Nanobody variants against an Activator of Hsp90 ATPase-like protein

A glutamate sits on a helix of our target, the Activator of Hsp90 ATPase-like protein from Alphaproteobacteria, placing a negative charge among alanines and phenylalanines. The site extends from there across neighboring strands and loops. Every structure and binding effect here is computed rather than measured, and may be mistaken.

Here is the target: MINPSSNYAHSVTGLFDVPAEAAFSFMADPVALGQWSLGCMNTQPVNQTGIHSGHSLFDGAQGFFEIDTDSNRLIVDYRLGSLEHMVPRVSARVVPAEICGLGQQQCYVTLTAWRSSDMDDTRWHRLCAAHEAEIYLIKSQCEATYSKV

Here is the starting nanobody: DVQLVESGGGLVQPGGSLRLSCAASGFTFAFYLMSWFRQAPGKEREFIGAISWLSGTTYYAVSEKGRFTISRDNSKNTLYLQMNSLRPEDTAVYYCAAGYYYGRLADPSKYDYWGQGTLVTVSS

Here is the predicted structure of the unmutated complex.
Amino acid sequence: MINPSSNYAHSVTGLFDVPAEAAFSFMADPVALGQWSLGCMNTQPVNQTGIHSGHSLFDGAQGFFEIDTDSNRLIVDYRLGSLEHMVPRVSARVVPAEICGLGQQQCYVTLTAWRSSDMDDTRWHRLCAAHEAEIYLIKSQCEATYSKV
Amino acid sequence: DVQLVESGGGLVQPGGSLRLSCAASGFTFAFYLMSWFRQAPGKEREFIGAISWLSGTTYYAVSEKGRFTISRDNSKNTLYLQMNSLRPEDTAVYYCAAGYYYGRLADPSKYDYWGQGTLVTVSS
């Protein structure tokens, strides 16, 4: 599992059978996040400004996050931490698959995390493993949601 | 061409009720977070609330808690605002907006599309 690139950052990509706009909308929804993010389950609003809370499936700890998006570039940034200090350590990028010569009802979704200096190997490897599983959860949930549109 | 067209504004007495509609066209309504804002004369544009497409989660400004209800009908590409117990300070131009989730729901610069607004006047 460990190689030089995984000590600094981790990325995982899935090919989704939905248009890029649908995947971007799904990744940007903070309540939907609570059904796929193993480190931040069962999310709910904290206030009217868009801050949400959830709890880790691994240790039950409460966490807070907010989402910032760039709809032109199809980027979703997840700012994570405490109410007093949230940092953008996780990001999703959506790429229309037709740019790569694939179908118009497909897109790539890449989930990236950057390792903070205080994260020991156990915590970091757990995060990487979680993201590897989560891309399949995201794909399944996103596609199921779109099929009902 | 993307269009958001508000309707249902008008003159209403204090304590009355009003239902605003926002008809959307030219984009995939079902993929957007929809919001209501208002702007009173001489004031900044103020966030009222939002409703997500996916979860149907509603968000309301603290000042509007309990009086206003946001809903959407994706089959009609229409956003609604039900306003009850209206007060003179609710007098404003009401705007609908479409965007994606982001950490600043109340920031008007984060929304992709806006309507032209509908005037609501609350007066005796």

Numbering is sequential along each chain, with no antibody scheme. The binder's CDR1 and CDR2 loops lie mostly against the target's helices, while CDR3 spans from target Glu21 to the strand around Ile67. Each variant is compared with its parent, the best design so far.

We begin with Leu105→Phe in CDR3, which is predicted to be harmless but no help. The leucine rests against target Gly50, and the ring also reaches Gln48 and Thr49. Elsewhere, binder Arg104 gains a salt bridge to target Asp68, while binder Trp53 loses its hydrogen bond to target Ser25. The parent stays.

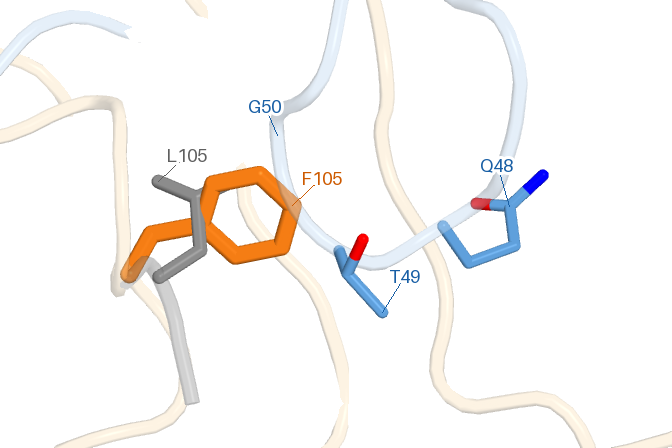
Leu105→Phe is shown with the old side chain gray, the new one orange, and target Gln48, Thr49 and Gly50 blue. Here and below, any dashes link polar atoms that lie close in one sampled model; only those that persist from model to model count as bonds in the text.

Tyr59→Thr/Tyr100→Leu is predicted to bind far more weakly. In CDR2, Tyr59 lies against target Pro45 and hydrogen-bonds to His52, whereas threonine makes no lasting contact. In CDR3, Tyr100 hydrogen-bonds to target Glu21 and touches Phe24, Ser25 and Ser71; leucine merely rests against Glu21 and Phe24. Either loss could matter.

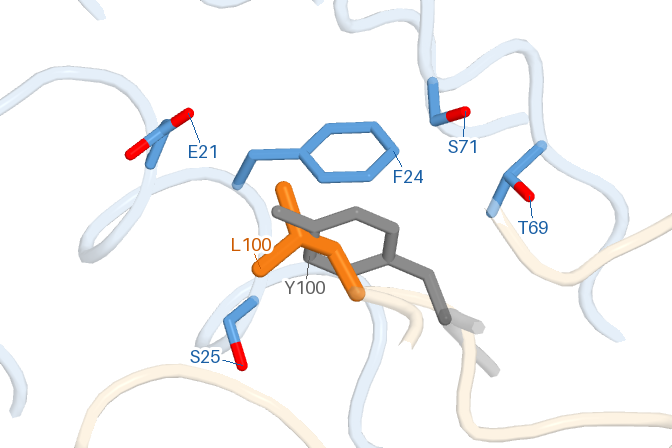
Tyr100→Leu is shown with target Glu21, Phe24, Ser25 and Ser71.

Tyr32→Arg/Tyr100→Met is computed to be about neutral, leaving the parent in place. In CDR1, Tyr32 only grazes target Glu21, but arginine forms a salt bridge with it. Met100 keeps contact with target Phe24 and Ser25 without the hydrogen bond to Glu21. A gain and a loss may be canceling.

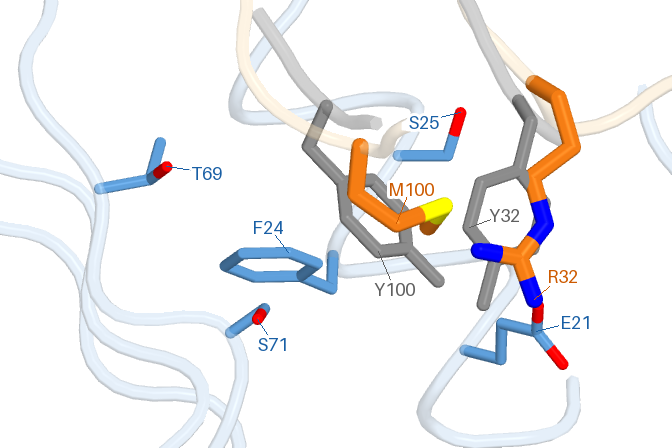
Tyr32→Arg/Tyr100→Met appears beside target Glu21, Phe24 and Ser25.

Tyr32→Arg alone is predicted to bind more tightly and becomes the parent. In this model arginine, like tyrosine, only brushes target Glu21, so the contacts don't explain the gain, though attraction between opposite charges is plausible. The comparison also suggests that Met100 carries a cost.

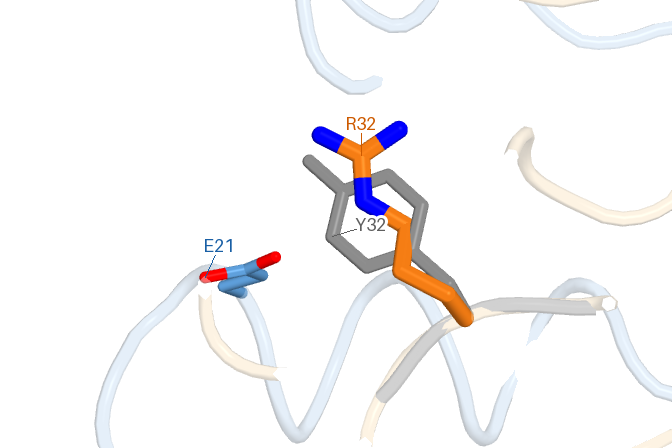
Tyr32→Arg is drawn with target Glu21.

Tyr100→Asp/Asp112→Ser, both in CDR3, is a much poorer predicted binder. Asp100 hydrogen-bonds to target Ser71 but gives up all the ring's packing and the bond to Glu21, which may also repel it. Position 112 loses only a glancing contact with target Ser71, so I suspect position 100.

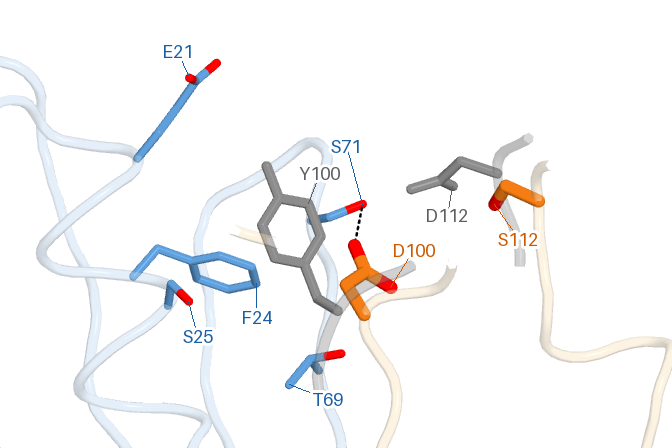
Tyr100→Asp/Asp112→Ser is shown near target Glu21, Phe24 and Ser71.

Leu54→Tyr/Tyr100→Arg is computed to be unfavorable. In CDR2, Leu54 nestles among target Phe26, Asp29, Ala32 and Thr145, of which tyrosine keeps Phe26 and Thr145. Arg100 touches target Phe24 and Ser71 but, despite its charge, does not pair with Glu21.

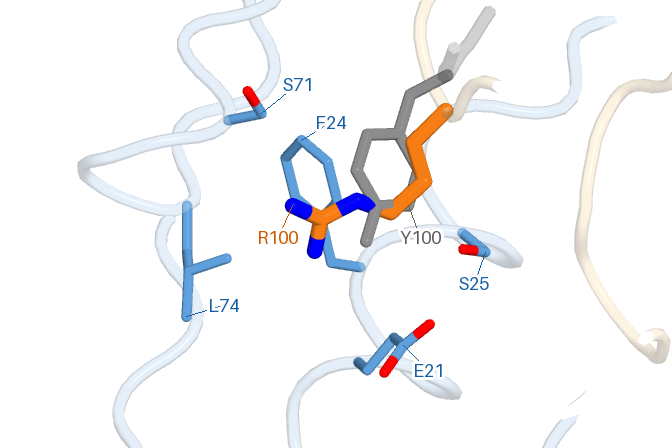
Tyr100→Arg appears with target Glu21, Phe24, Ser71 and Leu74.

Ser55→Arg/Gly103→Glu is predicted to be very harmful. Arg55 in CDR2 retains serine's contact with target Val31 and adds Gln35. In CDR3, Gly103 makes a backbone-to-backbone hydrogen bond with target Ile67. Glutamate loses that bond and brings its charge close to target Asp68, a likely source of repulsion.

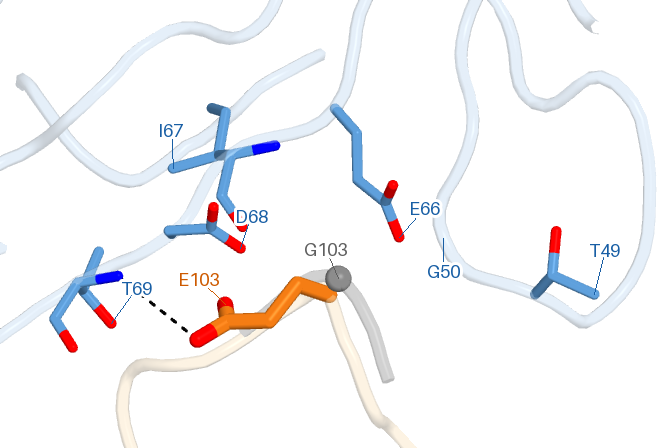
Gly103→Glu is drawn beside target Glu66, Ile67 and Asp68.

With Phe31→Glu/Leu54→Arg, the nanobody is predicted to bind much more weakly. Phe31 in CDR1 lies across target Glu21, Ala22 and Tyr146; glutamate loses Tyr146 and sets a like charge beside Glu21. Arg54 hydrogen-bonds to target Thr145 but lets go of Asp29 and Ala32. Both mutations replace nonpolar packing with charge, and both may contribute.

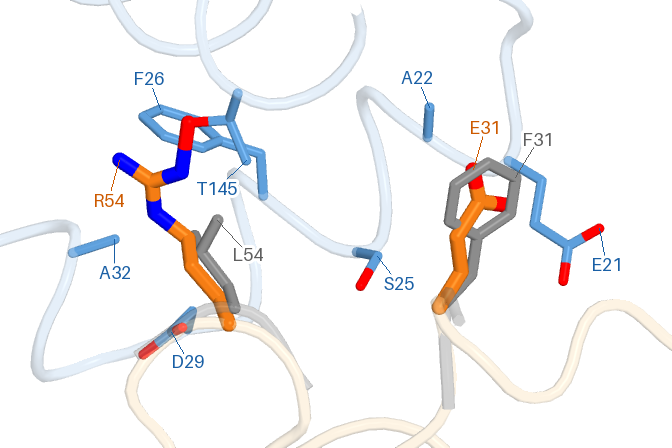
Phe31→Glu/Leu54→Arg is shown with target Glu21, Ala22, Phe26 and Thr145.

Ser55→Gly/Tyr59→Arg is a poorer predicted binder. Glycine has no side chain to rest on target Val31, and arginine reaches target Pro45 but not His52. Binder Leu54 also slips off target Phe26 and Asp29. New contacts from binder Trp53 and Arg104 apparently fail to compensate.

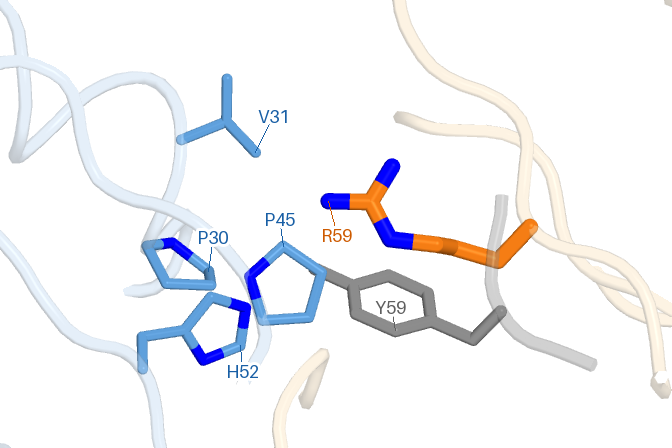
Tyr59→Arg appears near target Pro45 and His52.

Tyr101→Leu/Tyr102→Val, in CDR3, is computed to be unfavorable. In the parent these tyrosines only skim the target strand around Ile67. Leucine settles against target Asp68 and Thr69, and valine against Pro30, so the local contacts don't explain the decline. Binder Phe31 does lose its backbone hydrogen bond to target Ser25.

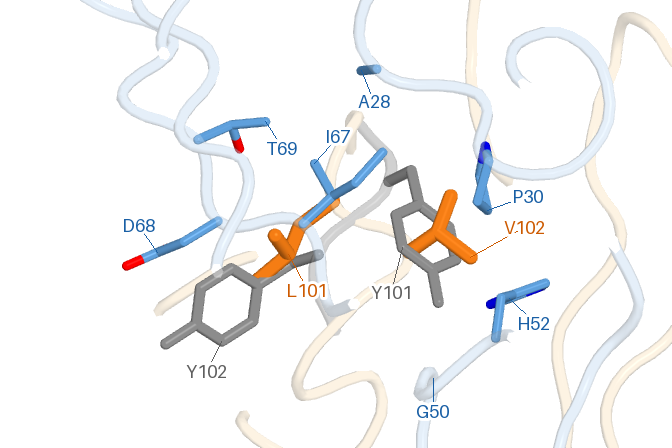
Tyr101→Leu/Tyr102→Val is drawn with target Pro30, Ile67, Asp68 and Thr69.

Tyr59→Glu is predicted to be strongly harmful. Glutamate holds neither Pro45 nor His52 on the target. Binder Ser55 and Thr57 also leave target Val31, and binder Gly103 loses its bond to target Ile67, suggesting that the tyrosine helps seat the surrounding interface.

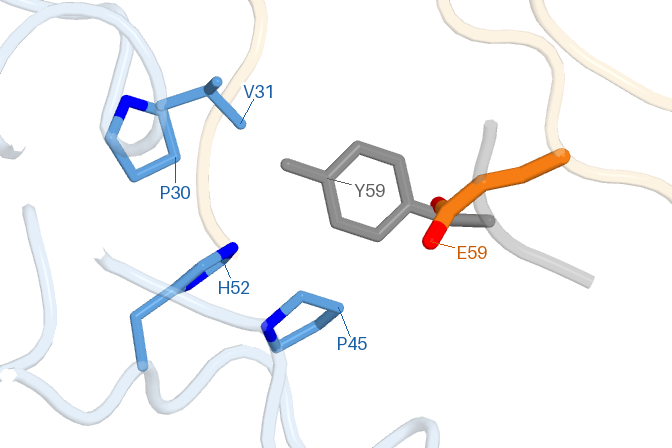
Tyr59→Glu is shown beside target Val31, Pro45 and His52.

Tyr59→Thr on its own is a far poorer predicted binder. Contact with target Pro45 and His52 disappears again, this time with an uncharged replacement. Taken with glutamate and arginine, that points to the missing aromatic side chain as the common problem.

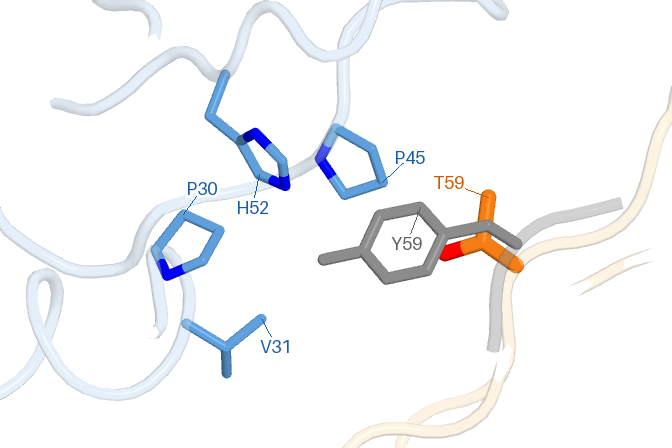
Tyr59→Thr appears with target Pro30, Val31, Pro45 and His52.

Leu54→Trp/Gly103→Ser is computed to be favorable, and both mutations join Arg32 in the parent. Tryptophan leaves target Ala32 but adds Ala22, Cys142 and a hydrogen bond to Ser25. Ser103 preserves the backbone bond to target Ile67, touches Glu66 and hydrogen-bonds to Asp68. Binder Ser52 and Ser55 also gain hydrogen bonds to target Asp29. We cannot divide the credit between the mutations.

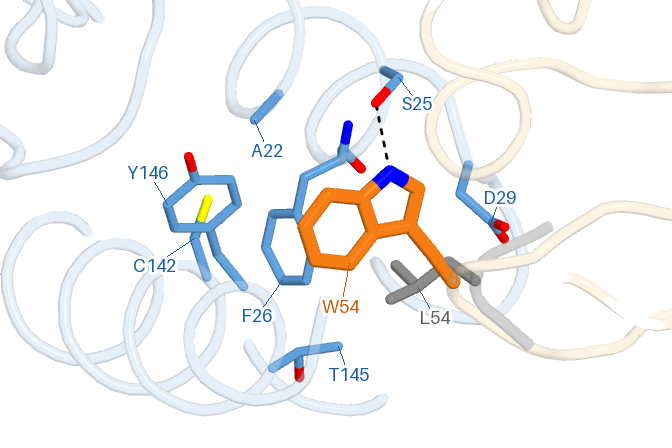
Leu54→Trp is drawn among target Ala22, Ser25, Phe26, Asp29, Cys142 and Thr145.

Ser55→Thr/Tyr100→Ala is predicted to bind far more weakly. Threonine touches target Val31 and Ala32 but lacks serine's hydrogen bonds to Asp29. Alanine is too short to replace the tyrosine against target Glu21, Phe24, Ser25 and Ser71. Both loops thus lose hydrogen bonds to a target carboxylate, which probably contributes.

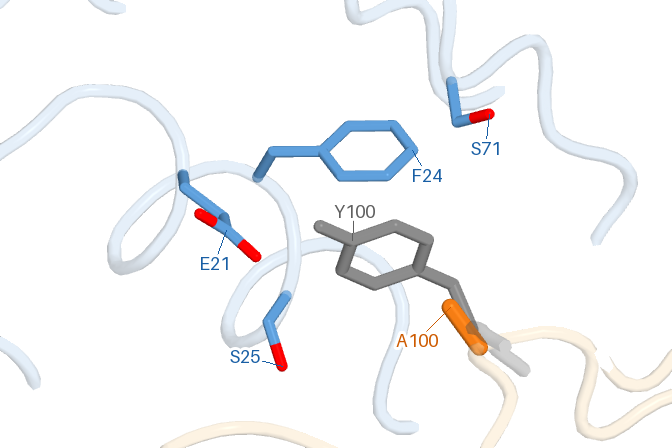
Tyr100→Ala is shown with target Glu21, Phe24, Ser25 and Ser71.

Arg32→Tyr/Trp54→Arg is computed to be highly unfavorable. In this parent, Arg32 forms a salt bridge with target Glu21, which tyrosine cannot. Arg54 contacts target Ala32 and Thr145 but abandons most of tryptophan's footprint, and the binder's Ser52 and Ser55 lose their bonds to target Asp29.

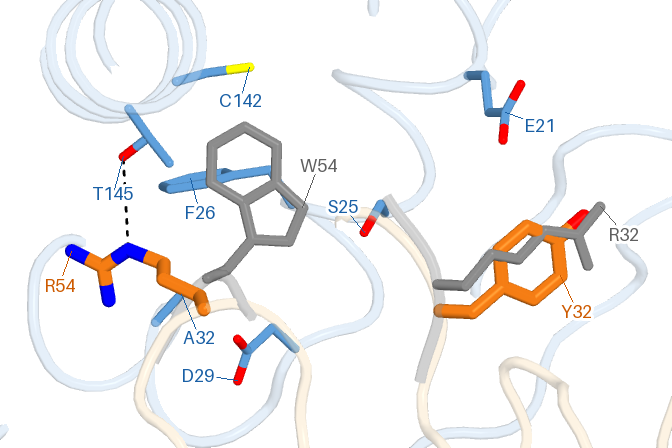
Arg32→Tyr/Trp54→Arg appears beside target Glu21, Asp29, Ala32 and Thr145.

Phe31→Ser is predicted to be very harmful. Serine makes a backbone hydrogen bond to target Ser25, but the ring's packing against Glu21, Ala22 and Tyr146 is gone. Since this lone mutation adds no charge, lost nonpolar surface is the likely cause.

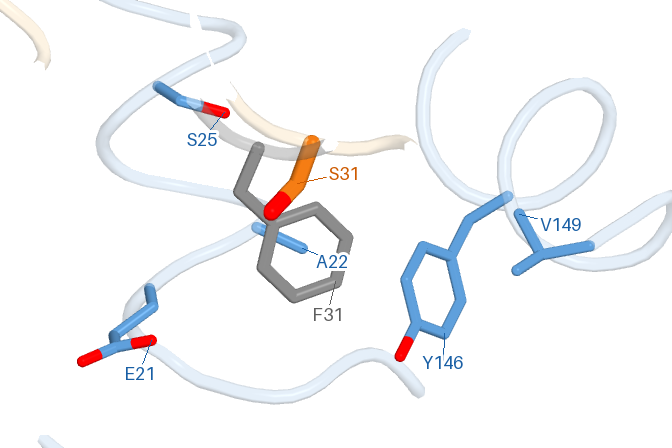
Phe31→Ser is drawn with target Glu21, Ala22, Ser25 and Tyr146.

Trp54→Val/Tyr102→Ser is a better predicted binder and becomes the parent. Valine covers less than tryptophan, just target Ser25, Phe26 and Asp29, and Ser102 gives up tyrosine's contact with target Asp68. Hydrogen bonds from binder Tyr59 to target His52 and binder Ser103 to target Asp68 also go. However, binder Ala30 and Phe31 now reach target Val149, and binder Trp53 meets target Ala22. Perhaps the smaller side chains let their neighbors settle closer, though neither mutation is tested alone.

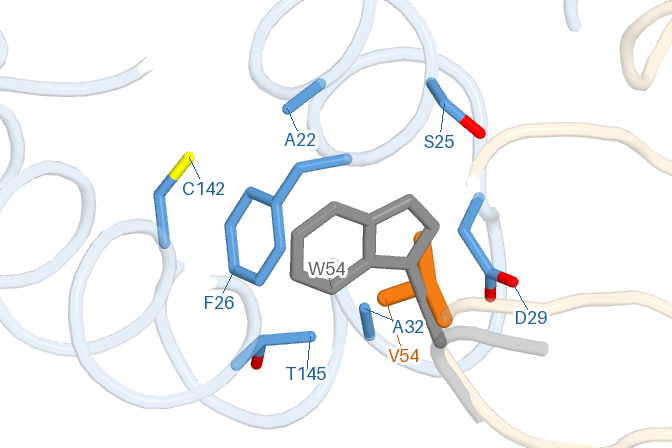
Trp54→Val is shown near target Ser25, Phe26, Asp29 and Thr145.

Arg32→Asn/Ser103→Glu is predicted to bind much more weakly. Asparagine trades the salt bridge with target Glu21 for a hydrogen bond to the backbone of Ser25. Glu103 pairs with target Arg79, but sits near the like charge of Glu66 and loses serine's bonds to Gly50 and Ile67. Both glutamate variants at 103 lose the Ile67 bond, suggesting a poor fit beside this acidic strand.

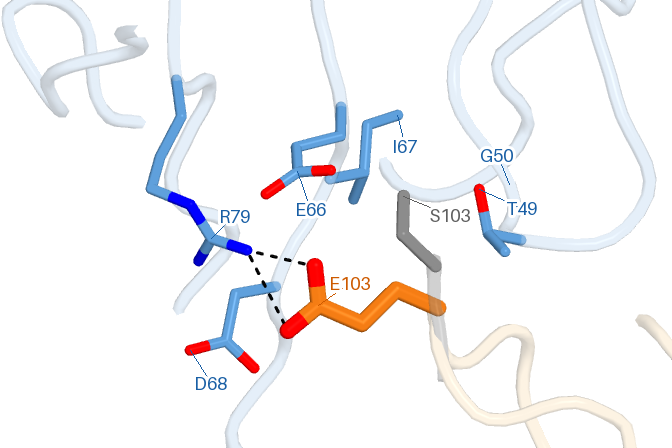
Ser103→Glu appears with target Gly50, Glu66, Ile67 and Arg79.

The best design overall therefore carries Tyr32→Arg/Leu54→Val/Tyr102→Ser/Gly103→Ser. It is predicted to bind far more tightly than the start, and its interface is modeled with confidence.

Here is its sequence: DVQLVESGGGLVQPGGSLRLSCAASGFTFAFRLMSWFRQAPGKEREFIGAISWVSGTTYYAVSEKGRFTISRDNSKNTLYLQMNSLRPEDTAVYYCAAGYYSSRLADPSKYDYWGQGTLVTVSS

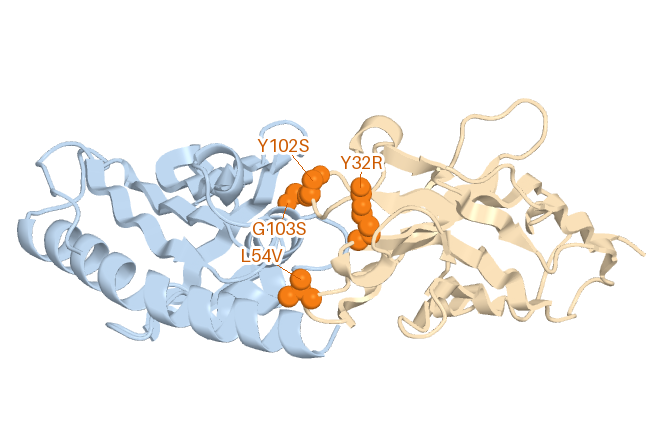
The whole final complex is shown with the target pale blue, the binder pale orange, and side chains that differ from the start as orange spheres.

So what does this target want? The predictions favor aromatic anchors on the binder: Phe31 against target Ala22 and Tyr146, Tyr59 against target His52, and Tyr100 against target Phe24 with a hydrogen bond to Glu21. Single mutations support the first two, while the case for Tyr100 rests on paired ones. They also favor arginine at binder position 32, near that same glutamate.

Around these anchors, the preferred designs have a nonpolar residue at binder position 54, where valine is large enough, and serines at 52 and 55 that hydrogen-bond to target Asp29. Binder position 102 can do without its ring, and 103 stays small, keeping its backbone bond to target Ile67. The predictions argue against trimming the anchors, against arginine at 54, and against acidic side chains at binder positions 31, 100 and 103, where the target already has negative charges of its own.